# Designing a minibinder against bacterial 3-hydroxylacyl-ACP dehydratase

The target is a bacterial 3-hydroxylacyl-ACP dehydratase: MQLNQKEIEALIPHSGAMSLLNEVLKWDEDHIICLANSHRSKHNPLRYENTLSSVCGVEYAAQAMAVHGALSKGDPDEEPRPGYLASIKNLDLLVSSLDDIESDLMIEAELLMRDKEFLVYQFRVLSEDLNLLSGRAIISIKGSSIN

The starting minibinder is: MEVKIKKEKDGNNYKVEIESEKKSVEIFLYGFSEEEVEKIVEAIVEQFGAIDIEKDDGLITLKLPEDIEKGSERKIPFKDKKTLAILLLNPEFQ

Modelled complex:
């Protein structure tokens, strides 16, 4: 259950420099683990004043969750159902920037809850067992709105 | 559209809250110096592309463009997703 970068780009609305993930190592219906090395690129579009802030790790997690949603859909039509990141809870930042991280990033996301309106994920971004950031993401599912 | 960013010191750590009408983000910063926290907050503010910024002792209020046609329709829309705008203003989940 591994995917390379081209396969990832086929599943998410990002390509080129904005496609941040390099590989899916493993996934199942509740989990995904990805690797990335784009934090070392000077051309990373998330840089601000030459710095890749650790808060940018949230986008790495968002892309991993988007890939997981595309992979774990049950219906093969024009799914996955598009969603947007509605909320982040308990975003813990343990480093200030990703620039000094020489090893690959590992992005882990776990689906905690699914219903018709929302997905809830717990996520972590690590390098060599060092936890860099973590949080809980709430994804609002487009097209299933209930007034 | 208005986004509020509040920085609070909590013992030896910091908390940054980002709130708008539809979204909220709560960030906990462990082991950061005040200078490091200020750099993170500045990076967050820059990602929003605000047209007006008000600062009042730990509270930053951002006024954002309301739509594509605000003032200059010829501006490049906010299509280059920046990490922090995804947290609060992601209009591009299509």

All structures and binding outcomes here are model predictions, and experiments might show something different.

## The first helix and the pairing strand

Glu46, in the binder's first helix, rests against target Tyr48. What verdict would you give Glu46Leu? Neutral; predicted binding is flat. Leucine keeps that contact, and binder Phe93 gains one with target Ala66. The tyrosine seems content with either side chain, and the starting design remains our template, the best so far on which each swap is made.

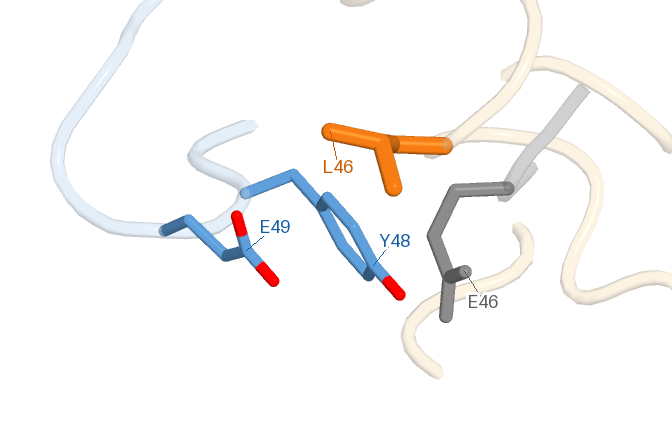
Glu46Leu beside target Tyr48 and Glu49, with the old side chain gray, the new one orange and target residues blue. Each close-up shows one of several predicted models, with close polar atoms joined by dashes; the description keeps to bonds found in a majority of the models.

Phe28, in the binder's third strand, touches target Asn90 and forms backbone hydrogen bonds with Leu91 and Leu93, while Ala43 in the binder's helix grazes target Tyr48 and Ser53. Do Phe28Asn and Ala43Val improve, impair or maintain binding? They are predicted to improve it, and this design becomes the template.

Asn28 keeps the backbone pairing and adds a hydrogen bond to target Asp92, while Val43 sits more snugly against target Tyr48 and Ser53. An amide suits a carboxylate neighbour, and valine fills more space than alanine, so either swap could be responsible.

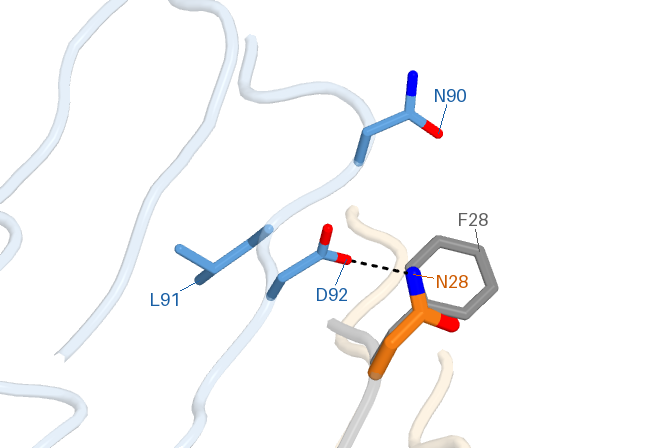
Phe28Asn with target Asn90, Leu91 and Asp92.

On the binder, strand residue Val25 brushes target Ile88, and helix residue Glu36 hydrogen-bonds to target Ser96. Where does a design with Val25Ile and Glu36Arg land relative to the template? Below it in predicted binding. Isoleucine makes no firmer contact, and arginine loses the hydrogen bond. That loss is a plausible cause, though the swaps are not tested separately.

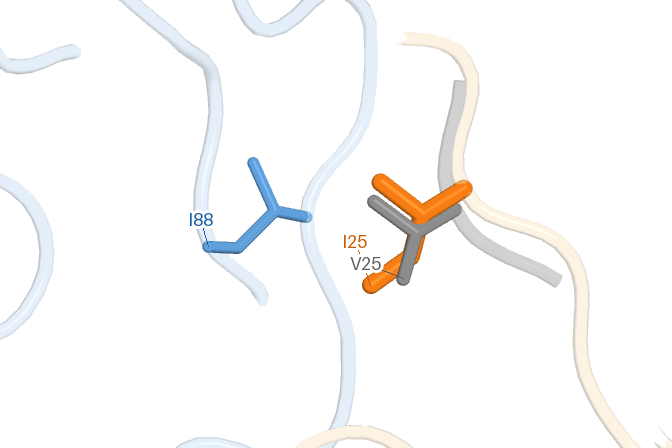
Val25Ile next to target Ile88.

Binder Tyr30 lies across target Asp92 and Leu94, its backbone bonded to Leu93. In the binder's loops, Phe32 covers target Leu93 through Ser96, and Lys79 skims target His14. How would you judge Tyr30Leu, Phe32Asn and Lys79Glu together? Unfavourable; computed binding goes down.

Leu30 preserves the tyrosine's contacts, but Asn32 hardly reaches its patch, Glu79 has no lasting contact, and the binder shifts. Taking an aromatic ring off a largely hydrophobic surface may be the main cost.

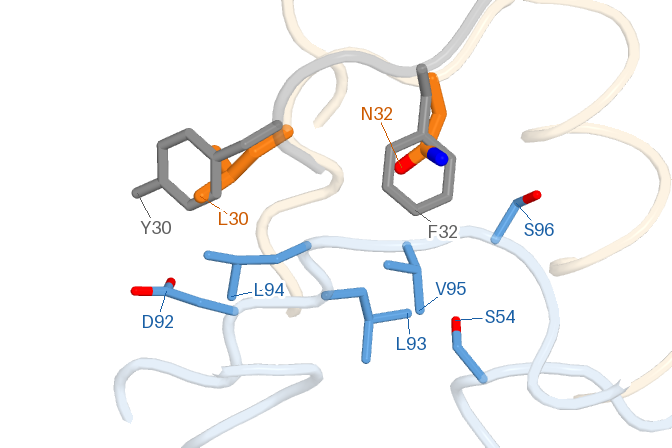
Phe32Asn and Tyr30Leu with target Ser54 and Asp92 through Ser96.

Along the binder's strand, Ile27 nestles against target Leu91 and Leu93, Asn28 bonds to target Asp92, and Tyr30 meets target Asp92 and Leu94. Would you expect Ile27Trp, Asn28Tyr and Tyr30Ile to improve, impair or maintain binding? They are predicted to impair it severely. The binder cannot be placed reliably, so there are no contacts to interpret. Bulky rings at 27 and 28 might obstruct strand pairing, but that is conjecture.

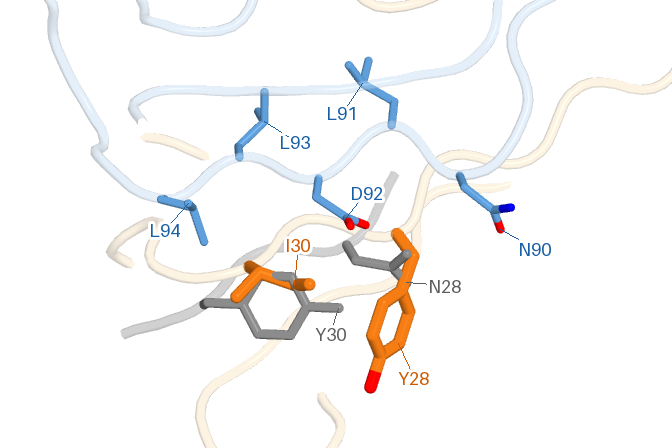
Tyr30Ile and Asn28Tyr, laid onto the earlier design's pose, with target Asn90 through Leu94.

## Around the start of the strand

Binder Lys23, in the loop before the strand, lightly touches target Ala86, and binder Glu36 has its hydrogen bond to target Ser96. Where do Lys23Arg and Glu36Arg put the design? Below the template in modelled binding. Arg23 settles against target Tyr84 and Ala86, while Arg36 touches target Ser96 without bonding to it. Glu36Arg has now appeared in two losing designs, which strengthens the suspicion that this bond matters.

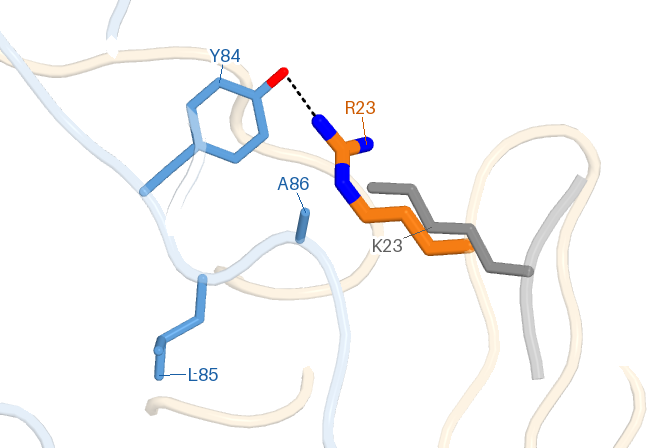
Lys23Arg near target Tyr84, Leu85 and Ala86.

Binder Ser24 grazes target Ser87 and Ile88, binder Phe32 covers the patch around target Val95, and Ile40 in the binder's helix just reaches target Ser53, Ser54, Leu93 and Ser96. What is your verdict on Ser24Asn, Phe32Ser and Ile40Leu? Strongly unfavourable; predicted binding drops a long way. No trustworthy arrangement of the complex emerges. Phe32 again gives way to a small polar residue, a likely contributor, although the other swaps may share the blame.

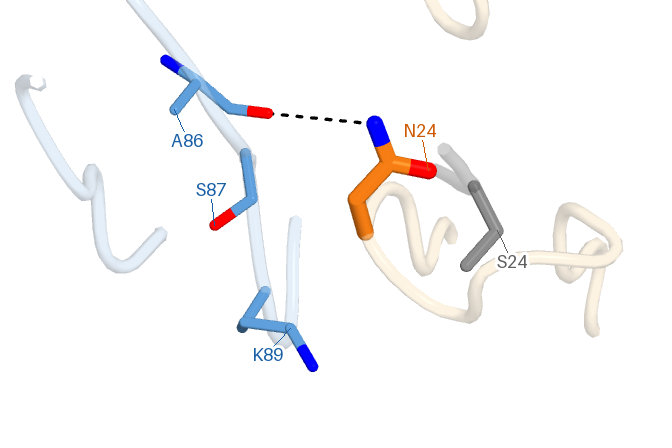
Ser24Asn with target Ala86, Ser87 and Lys89.

Binder Ser24 has only that light touch on target Ser87 and Ile88, while Gly49 in the binder's helix and Ile86 in its tail loop have no stable target contact. Do Ser24Glu, Gly49Phe and Ile86Pro help, hurt or leave binding alone? They are predicted to help, and all three enter the template.

The binder shifts, and Glu24 makes backbone hydrogen bonds with target Ala86 and Ile88, contact with Ser87 and a salt bridge with Lys89. Binder Val25, Glu26 and Phe48 now meet target Ile88, Lys89 and Leu85, respectively. Longer strand pairing and matched charges offer a likely explanation. Phe49 and Pro86 make no steady target contact, but could help by shaping the binder.

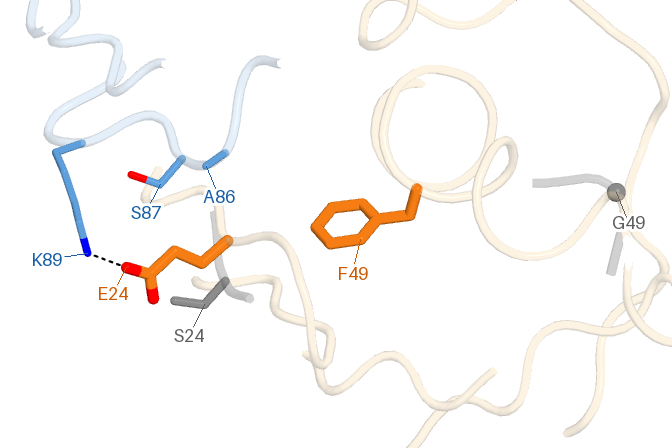
Ser24Glu and Gly49Phe, with target Ala86, Ser87 and Lys89.

## The tail loop, mid-strand and helix

In the binder's tail, Leu88 leans on target Ala62 and Leu85, and Leu89 on target Ala66 and Ile139. Binder Glu36 only brushes target Ser96 in this comparison. Where does a design with Glu36Ser, Leu88Ile and Leu89Ile land? Below the template, by prediction.

Ser36 loses touch with the target, Ile88 merely skims target Ala62 and Gly83, and Ile89 retains only target Ala66. Isoleucine branches nearer the backbone than leucine and may fit these surfaces less well, though contact thins at every swapped position.

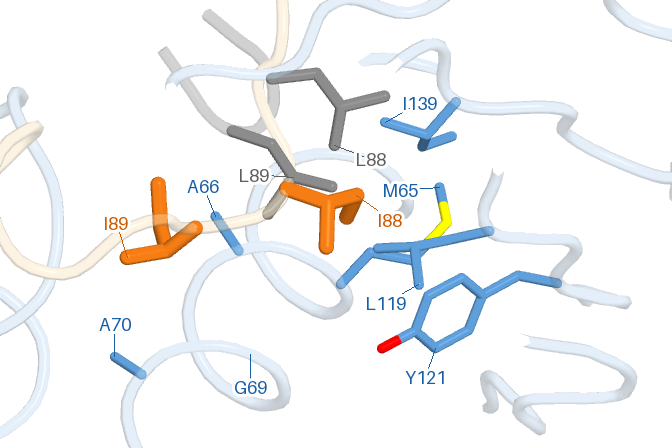
Leu89Ile and Leu88Ile amid target residues including Met65, Ala66, Tyr121 and Ile139.

Leu29, on the binder's strand, presses against target Leu93. What verdict does Leu29Ala deserve? Favourable; computed binding goes up, and the swap joins the template. Alanine scarcely reaches target Leu93, and binder Ile40 also loses its packing there. The contacts alone do not explain the gain; perhaps a small side chain lets the strand and helix settle with less crowding.

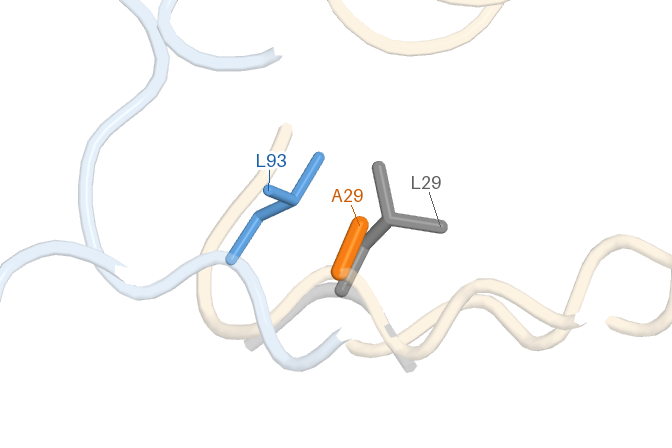
Leu29Ala beside target Leu93.

In this template, binder Glu46 has no persistent target contact. Does Glu46Leu now improve, impair or maintain binding? It is expected to maintain it, and the template stays. Leucine reaches target Tyr48 and binder Ala85 meets target Leu46, but binder Glu42 comes near the like charge of target Glu49. These effects may cancel, or each may simply be small.

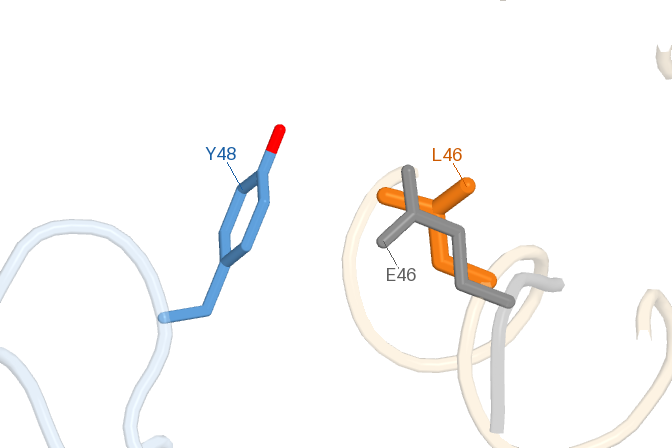
Glu46Leu with target Tyr48.

Ala85, in the binder's tail, makes glancing contact with target His14 and Met18. Where would you place Ala85Pro against the template? On par in predicted binding, so it is not carried forward. Proline fits against target Met18 and Leu46, and binder Leu88 picks up target Glu59. Extra contact at this spot apparently adds little.

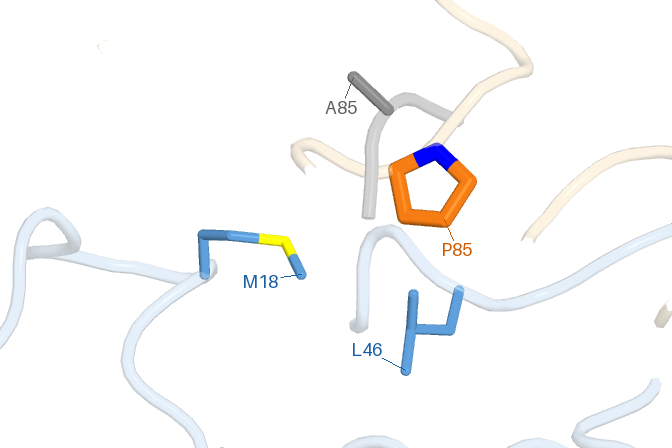
Ala85Pro near target Met18 and Leu46, with the old binder laid onto the new pose.

## The strand's far end and the flanking contacts

Binder Ala29 just reaches target Leu93, and binder Glu36 hydrogen-bonds to target Ser96. How do you rate Ala29Tyr with Glu36Arg? Very unfavourable; modelled binding falls steeply.

Tyr29 makes fuller contact with target Leu93, and Arg36 again lacks the hydrogen bond. Binder Glu26 trades its salt bridge with target Lys89 for a bond to the backbone of target Asn90. The large ring may disturb the strand, compounding any cost of the arginine.

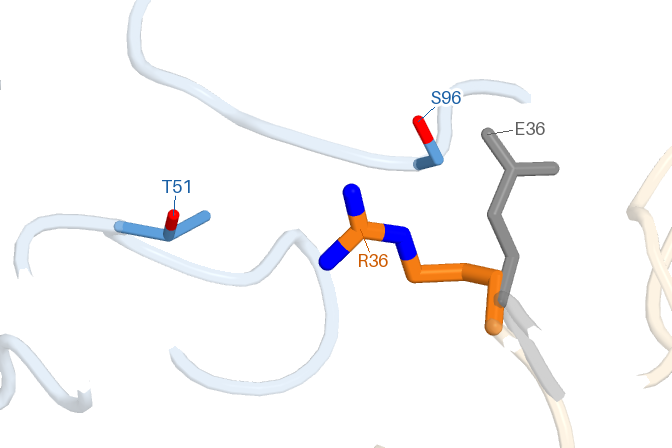
Glu36Arg with target Thr51 and Ser96.

Phe48 in the binder's helix rests on target Leu85, while binder Leu89 here grazes target Ala66 and Gly83. Will Phe48Lys and Leu89His strengthen, weaken or preserve binding? They are predicted to weaken it greatly.

The binder moves, leaving Lys48 loosely beside target Pro45 through Tyr48 and His89 without a steady partner. Binder Tyr30 gains a hydrogen bond to target Asp92, but binder Glu24 loses target Ser87, and binder Glu42 nears target Glu49. Making both hydrophobic residues polar probably removes support for the earlier pose.

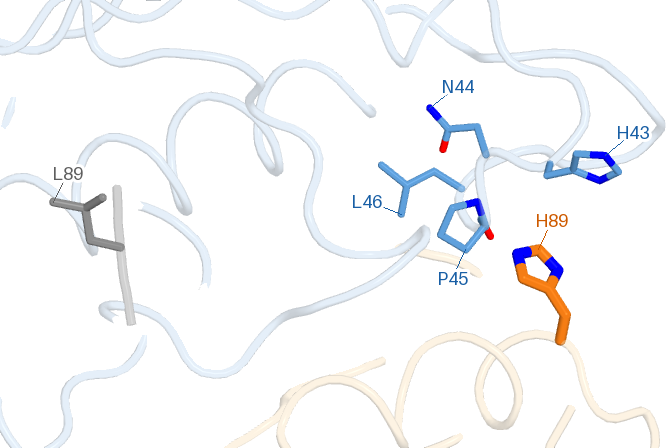
Leu89His near target His43 through Leu46, with the old binder laid onto the new pose.

Return to binder Ala29 and its faint touch on target Leu93. Where does Ala29Val alone land relative to the template? Far below it in predicted binding.

Binder Val29 and Ile40 both press on target Leu93, yet binder Tyr30 loses its backbone hydrogen bond to that residue. Binder Glu24 and Asn28 also lose packing against target Ser87 and Asp92. Valine usually suits strands, but here extra bulk seems to pry at the pairing, a reading that also fits leucine and tyrosine.

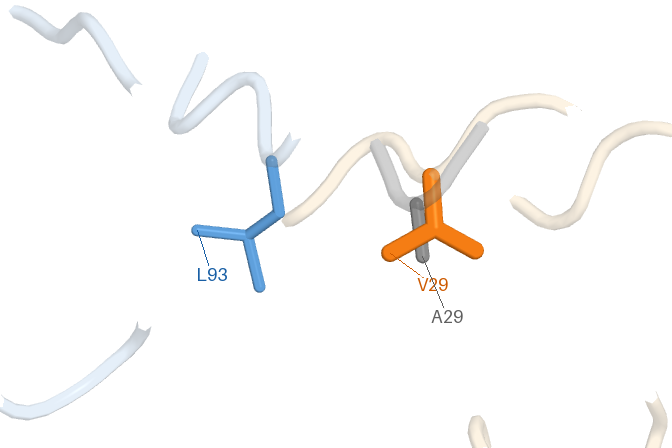
Ala29Val beside target Leu93.

Binder Phe32 covers target Leu93, Val95 and Ser96, whereas binder Val45, in the helix, and Leu64, in a loop, make no regular target contact. What is your call on Phe32Met, Val45Ile and Leu64Glu? Neutral; computed binding is about level, and the template stands. The pose shifts, with binder Tyr30 bonding to target Asp92 and binder Ile40 meeting target Leu93. Methionine covers the same patch as phenylalanine, suggesting that hydrophobic bulk matters more here than aromaticity.

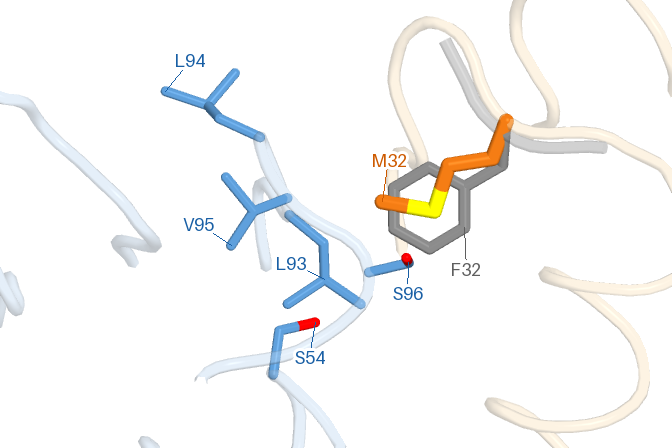
Phe32Met with target Ser54 and Leu93 through Ser96.

## The whole interface

The best design is the template produced by Leu29Ala, which also carries Ser24Glu, Phe28Asn, Ala43Val, Gly49Phe and Ile86Pro. It is predicted to bind far better than the start, with a confidently modelled interface.

Its sequence is: MEVKIKKEKDGNNYKVEIESEKKEVEINAYGFSEEEVEKIVEVIVEQFFAIDIEKDDGLITLKLPEDIEKGSERKIPFKDKKTLAPLLLNPEFQ

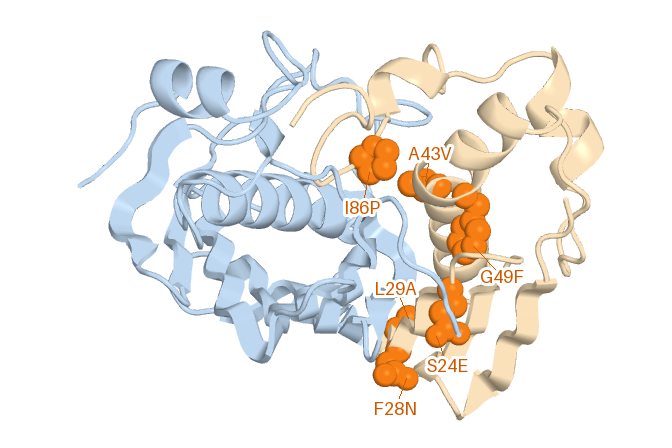
The final complex, with the target pale blue, the binder pale orange and side chains that differ from the start as orange spheres.

So what does this target want? The predictions favour a binder strand whose backbone, at positions 24, 26, 28 and 30, pairs with the target from Ala86 to Leu93. Glutamates at 24 and 26 complement target Lys89, and asparagine at 28 bonds to target Asp92. On the strand's other face, hydrophobic Val25 and Ile27 meet target Ile88, Leu91 and Leu93, while position 29 does best as a small alanine.

Around the strand, the favoured designs keep a sizeable hydrophobic residue at binder position 32, glutamate at 36 for target Ser96, valine at 43, phenylalanine at 48 for target Leu85, and leucines at 88 and 89. Most of these preferences come from combined swaps and remain tentative. The predictions argue against added bulk at 29 and, less directly, against large rings at 27 and 28 together, arginine at 36, and polar replacements at 32, 48 or 89. Above all, they favour side chains that leave the backbone pairing intact.